# Side-chain choices for a minibinder against a SprT-like protein

A tryptophan in a loop is the most distinctive residue of this site on the SprT-like domain-containing protein from Synergistes jonesii. The site also includes other loop residues and a helix that mixes hydrophobic and charged side chains.

Target sequence: MPKGGERVQSLKEICEEWAPRLGLAHWEIAVRWADEKDLEEMTPWAESDVKFKPCAEKAVIRVKREGDYKQLDRSERHDVEAIVVHELLHLVFSHFTYGEDDGIKDSLFDIGIDRIAKCLVKLKNCPCGDGKGGEKQ

Starting minibinder, 76 residues: GKMQEILDILKREGEMSEVELNERLYEAMMAQFTLKELRELGDFIAEQDLSPDAKRIFGFLLMNAMRKKAFLEAQQ

Predicted structure:
């Protein structure tokens, strides 16, 4: 049972680690792999989505498995941790809920969130930034 | 046609701001494509030799355009 450095975190483990780090400990967040009904509803090119109600502090994050979505050749790796953090960041910024139906603003927001999510995950996992982990590994 | 128009805009990604790029792409997508055609556009763009940044920008915009189209079509 190789639990070592290549263990894949469950969606729940990722969410439980990151939600408190992002100030979301008071939210009730369900995270799951997308099933067949989810895939029929979700956008074909999306890796994931989140549905939330800010005033209820409840959210559901759905994550597609590798192979359940088409790639635009940008996913050199299926980084589930970054995907979950991306969706959690939508909750962090839910206070800016404009009832947005402007696809331009939504797209620009998603781009920004994705950059932040990838940066945050990289910083957490960067051995040189830790100073301790890098020396051991 | 209209798919090539999208590709031509994406190839000029470095010649304009991200805001301007998104505005031009979104406007063309919403005016000229149905939801089904947006899915086909995704397949077309995936086969193209574009920078990772251009594909990332397009990908997020495609997702949001498809959501909006699906909403609008559901109202019919």
């Amino acid at each position: 049972m190789p639990k070592g450095g290549e263990r894949v975190q469950s969606l729940k483990e990722i969410c439980e680690e990151w939600a408190p780090r992002l100030g979301l400990a008071h939210w009730e967040i369900a995270v799951r792999w997308a099933d067949e009904k989810d895939l029929e509803e979700m956008t074909p090119w999306a890796e994931s989505d989140v549905k939330f109600k800010p005033c209820a502090e409840k959210a559901v994050i759905r994550v597609k498995r590798e192979g359940d979505y088409k790639q635009l050749d940008r996913s050199e790796r299926h980084d589930v941790e970054a995907i979950v953090v991306h969706e959690l960041l939508h909750l962090v910024f839910s206070h800016f809920t404009y009832g947005e139906d402007d696809g331009i603003k939504d797209s620009l927001f998603d781009i920004g969130i994705d950059r932040i999510a990838k940066c945050l995950v990289k910083l957490k996992n960067c051995p040189c930034g830790d100073g301790k982990g890098g020396e051991k590994q | 046609g209209k798919m090539q128009e999208i590709l031509d805009i994406l190839k000029r990604e470095g010649e304009m701001s991200e805001v301007e790029l998104n505005e031009r792409l979104y406007e063309a997508m919403m005016a000229q494509f149905t939801l089904k055609e947006l899915r086909e556009l995704g397949d077309f763009i995936a086969e193209q030799d574009l920078s990772p940044d251009a594909k990332r920008i397009f990908g997020f915009l495609l997702m949001n355009a498809m959501r909006k189209k699906a909403f609008l079509e559901a109202q019919q």

The structures here are modeled, so read every effect on binding as a prediction rather than a measurement. Each round edits the binder and compares it with the template, meaning the best design so far.

## Round 1: K to M at position 55, N to H at position 64, R to N at position 67

With these three helix 4 edits, predicted binding is much weaker. In the template, K55 rests against target L72 and D73, N64 hydrogen-bonds to target D110, and R67 only grazes the site. The variant cannot be placed reliably, and no single edit can be blamed.

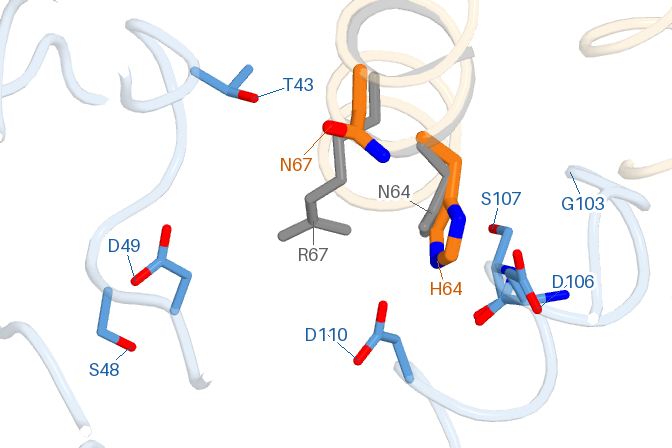
N to H at position 64 and R to N at position 67, overlaid on the template's pose near target T43, D106 and D110, with old side chains gray, new ones orange and target residues blue. These views use one predicted model apiece and draw its polar contacts as dashes; the description keeps to bonds found in a majority of the models.

## Round 2: F to G at position 60

The glycine variant is predicted to bind much more weakly. F60 reaches from helix 4 to target H86, D110, I111 and D114, and without it the model finds no dependable arrangement. Glycine probably leaves a cavity and may also loosen the helix.

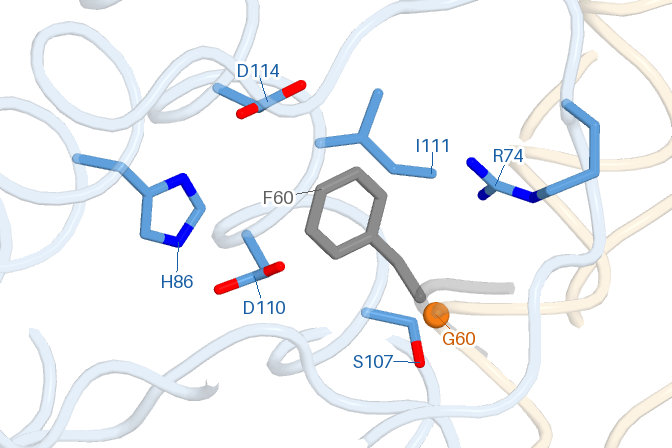
F to G at position 60, among target H86, D110, I111 and D114.

## Round 3: R to K at position 67

Lysine here leaves predicted binding about the same. R67 brushes target T43 and D110, while K67 brushes only T43. A peripheral position plausibly tolerates either positive side chain, and the template keeps arginine.

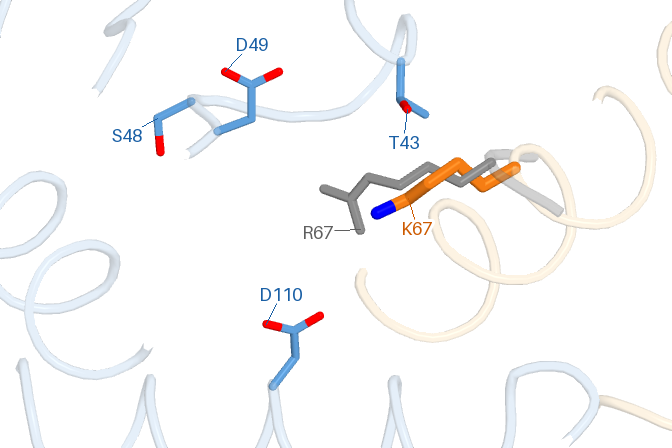
R to K at position 67, near target T43 and D110.

## Round 4: A to W at position 46

Predicted binding is weaker with tryptophan at this helix 3 position. The small A46 sits against target L72, whereas the variant has no trustworthy placement. The bulky indole may simply lack room beside that loop.

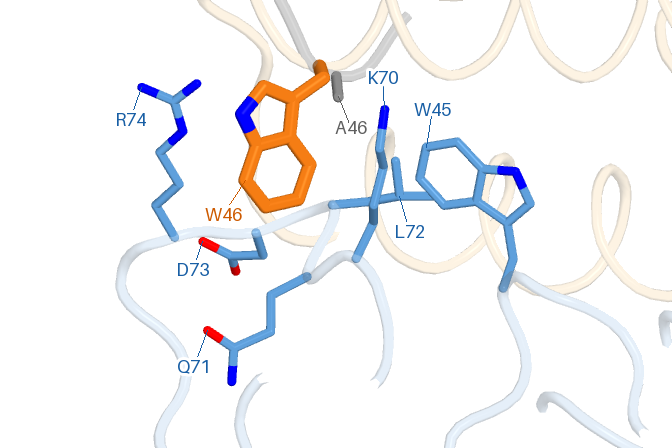
A to W at position 46, beside target W45, K70 and L72.

## Round 5: E to R at position 18

Reversing this helix 2 charge makes little difference to predicted binding, so E18 stays. Its salt bridge with target R115 becomes a like-charge encounter, and binder N64 loses its packing with target D106. However, binder D53 now pairs with target R115, and binder R56 with target D114, which may compensate.

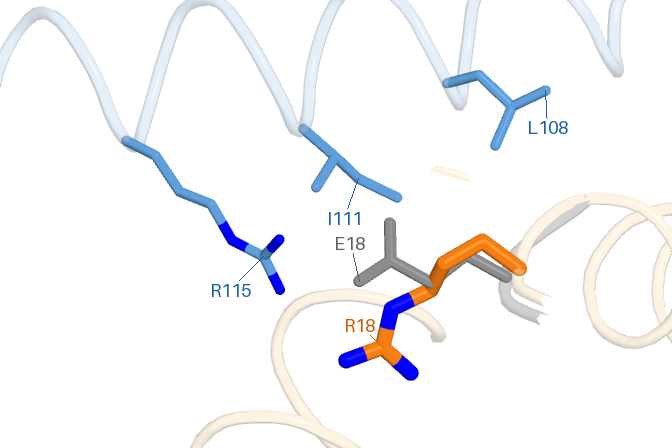
E to R at position 18, near target L108, I111 and R115.

## Round 6: Y to D at position 26

The aspartate variant is predicted to bind about as tightly as the template, and is not kept. Y26, on helix 2, lies over target G103 and I104, while D26 reaches only I104. Binder K68 loses its salt bridge to target D101, but binder R56 gains bridges to target E47 and E76. The aromatic ring appears dispensable.

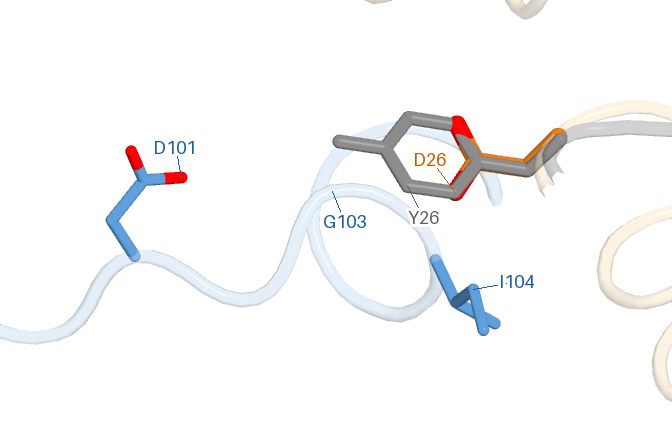
Y to D at position 26, beside target D101, G103 and I104.

## Round 7: F to D at position 60

Aspartate in place of the phenylalanine gives weaker predicted binding. The ring's contacts include target I111 and the acidic D110 and D114. The variant's position is uncertain, but a carboxylate would likely repel those acids and cover the isoleucine poorly.

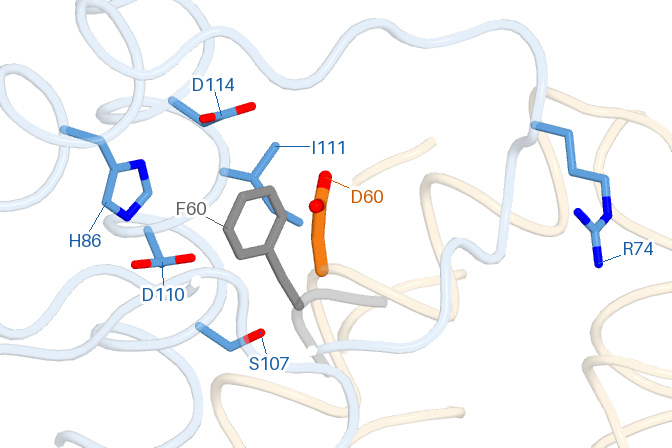
F to D at position 60, among target H86, D110, I111 and D114.

## Round 8: R to D at position 39

With this helix 3 charge reversed, the design is predicted to bind much more tightly and becomes the template. R39 only skims target P44 and W45. D39 hydrogen-bonds to W45 and forms a salt bridge with target K70, while binder I45 gains contact with target L72 and binder M66 leaves P44. A short carboxylate seems well suited to a spot offering both a hydrogen-bond donor and a positive charge.

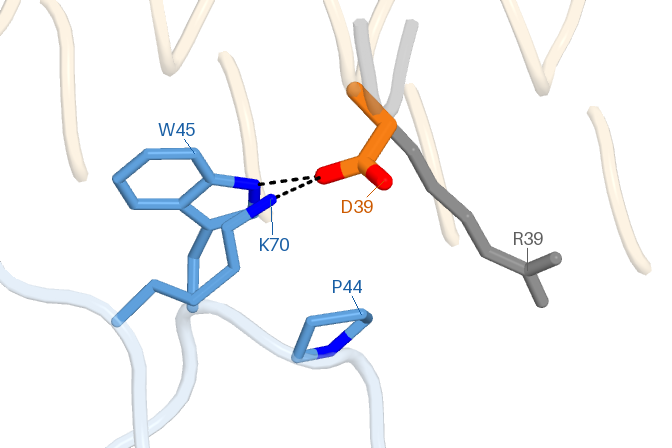
R to D at position 39, beside target P44, W45 and K70.

## Round 9: D to L at position 39

Leucine at the same position makes predicted binding much weaker, so D39 stays. L39 touches target P44 but gives up the bonds to target W45 and K70, and binder I45 loses target L72. This suggests that aspartate contributes through its own polar contacts, beyond merely replacing arginine.

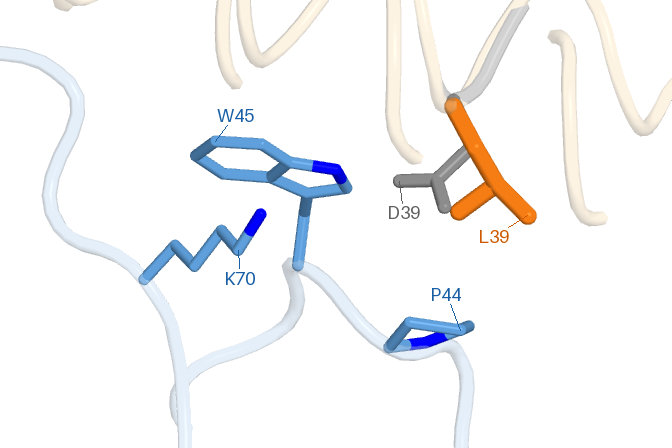
D to L at position 39, beside target P44, W45 and K70.

## Round 10: P to K at position 52

Predicted binding is essentially unchanged by lysine near the start of helix 4. P52 hardly reaches target D73, whereas K52 forms salt bridges with target D73 and E76. Those may be worth little in competition with water, or be offset as binder R56 approaches the like-charged target R115. The template retains proline.

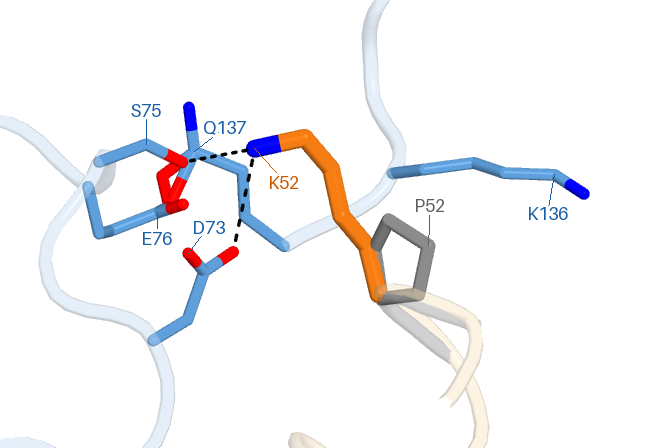
P to K at position 52, near target D73 and E76.

## Round 11: L to V at position 61, N to Y at position 64, F to K at position 71

Together these helix 4 edits give stronger predicted binding, and all enter the template. The shorter V61 keeps only a trace of leucine's contact with target S107. Y64 lies along target D106, S107 and D110, preserving asparagine's hydrogen bond to D110, while binder N22 takes over hydrogen bonding to S107. K71 forms a salt bridge with target D101, where F71 has no consistent partner.

Broader packing and the added charge pair could both help, though their contributions cannot be separated.

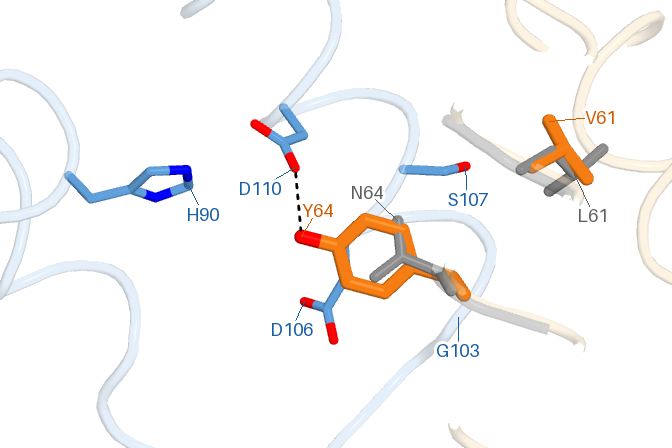
N to Y at position 64 and L to V at position 61, near target D106, S107 and D110.

## Round 12: D to L at position 39, E to Y at position 47, F to W at position 60

This combination is predicted to bind much more weakly. It replaces the aspartate bonded to target W45 and K70, a helix 3 glutamate paired with target R74, and the ring against target H86 and I111. No reliable complex emerges. Since L39 alone is costly in round 9, the result says little about Y47 or W60 individually.

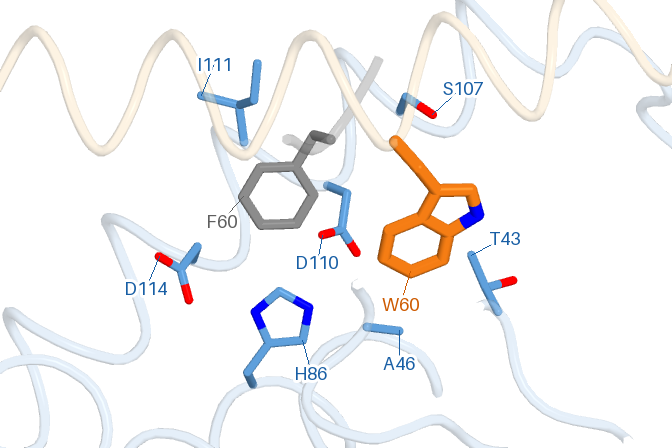
F to W at position 60, among target H86, D110, I111 and D114.

## Round 13: D to P at position 43

Proline in helix 3 weakens predicted binding. Like D43, it touches target W45, but the salt bridge to target K70 disappears. New contacts from binder M63, M66 and R67 to target T43 and P44 apparently do not compensate. Proline lacks a backbone amide hydrogen, so it may also distort the helix carrying D39.

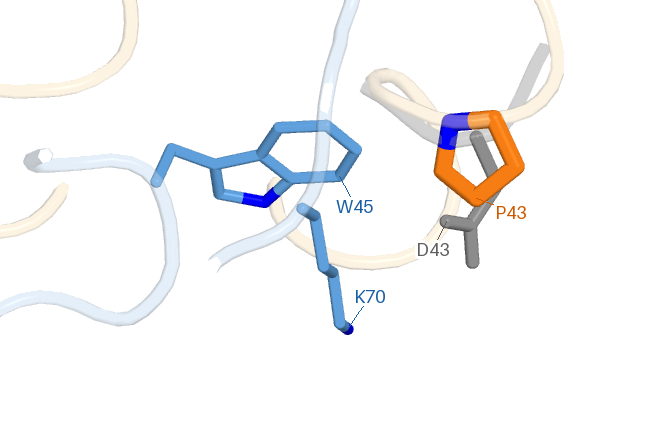
D to P at position 43, beside target W45 and K70.

## Round 14: Y to G at position 26, R to Q at position 56, F to D at position 58

Predicted binding is much weaker after these three edits. In the template, Y26 covers target G103 and I104, R56 bridges to target E76 and D114, and F58 leans on target L72. The variant's contacts cannot be read with confidence. Losing two rings and a charged side chain together is a plausible cause, with each share unknown.

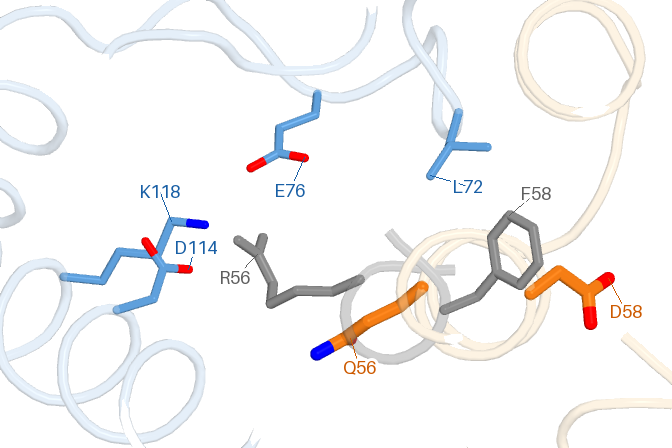
R to Q at position 56 and F to D at position 58, overlaid on the template's pose near target L72, E76 and D114.

## Round 15: N to V at position 22, E to N at position 27, M to K at position 63

This trio is predicted to bind more tightly and is carried forward. On helix 2, V22 gives up a hydrogen bond to target S107 and adds target I104 to the existing L108 contact. Position 27 only grazes I104 before and after. On helix 4, K63 trades methionine's contact with target A46 for a salt bridge with target D110.

Elsewhere, binder A46 meets target W45 and binder K68 pairs with target D101. Matching valine to a hydrophobic patch and lysine to an acid may explain the gain, but neither edit is tested alone.

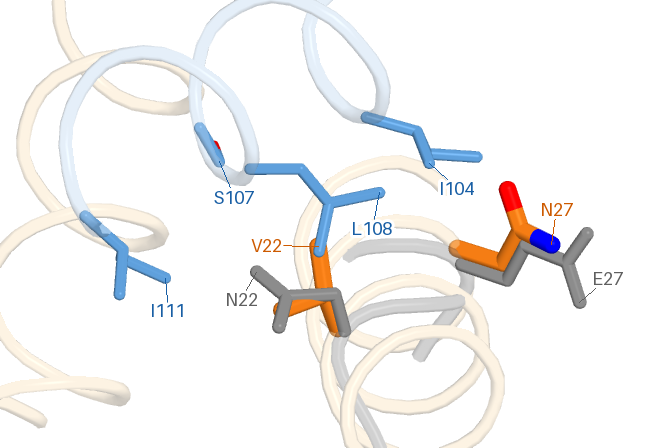
N to V at position 22 and E to N at position 27, near target I104, S107 and L108.

## Round 16: D to W at position 43

With tryptophan here, predicted binding holds about level, and the template keeps D43. W43 rests against target W45 and K70 in place of aspartate's W45 contact and K70 salt bridge. The contacts just gained by binder A46 and K68 disappear. Packing may stand in for the charge pair, which suggests that a lost salt bridge is not the whole story for proline.

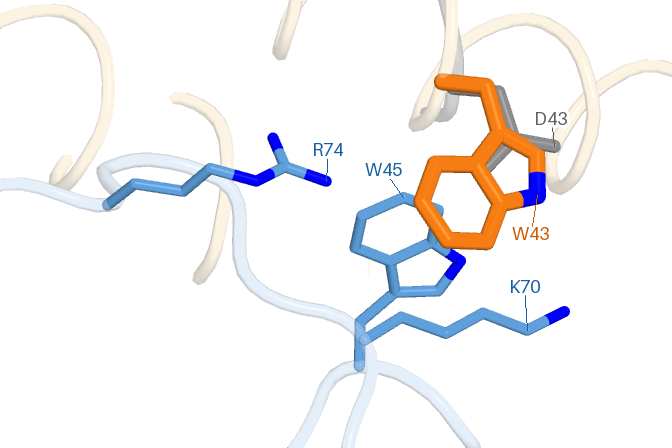
D to W at position 43, beside target W45 and K70.

## What the predictions favor

The best design is the round 15 template, which combines the edits of rounds 8, 11 and 15. Its interface is modeled with confidence, and it is predicted to bind much more tightly than the start.

Final sequence: GKMQEILDILKREGEMSEVELVERLYNAMMAQFTLKELDELGDFIAEQDLSPDAKRIFGFVLKYAMRKKAKLEAQQ

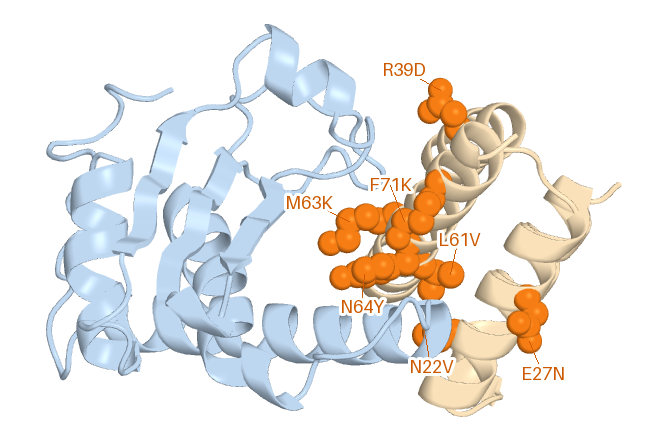
The final complex, with the target pale blue, the binder pale orange and side chains that differ from the start as orange spheres.

The predictions most clearly favor aspartate at binder position 39, facing target W45 and K70, and phenylalanine at 60, against target H86, D110, I111 and D114. With support only from grouped edits, they also favor valine at 22 against target I104 and L108, tyrosine at 64 along the target helix, and lysines at 63 and 71 facing target D110 and D101.

Binder positions 18, 26, 52 and 67 tolerate the single edits tried, and 43 accepts aspartate or tryptophan. For stronger predicted binding, avoid arginine or leucine at 39, glycine or aspartate at 60, tryptophan at 46 and proline at 43.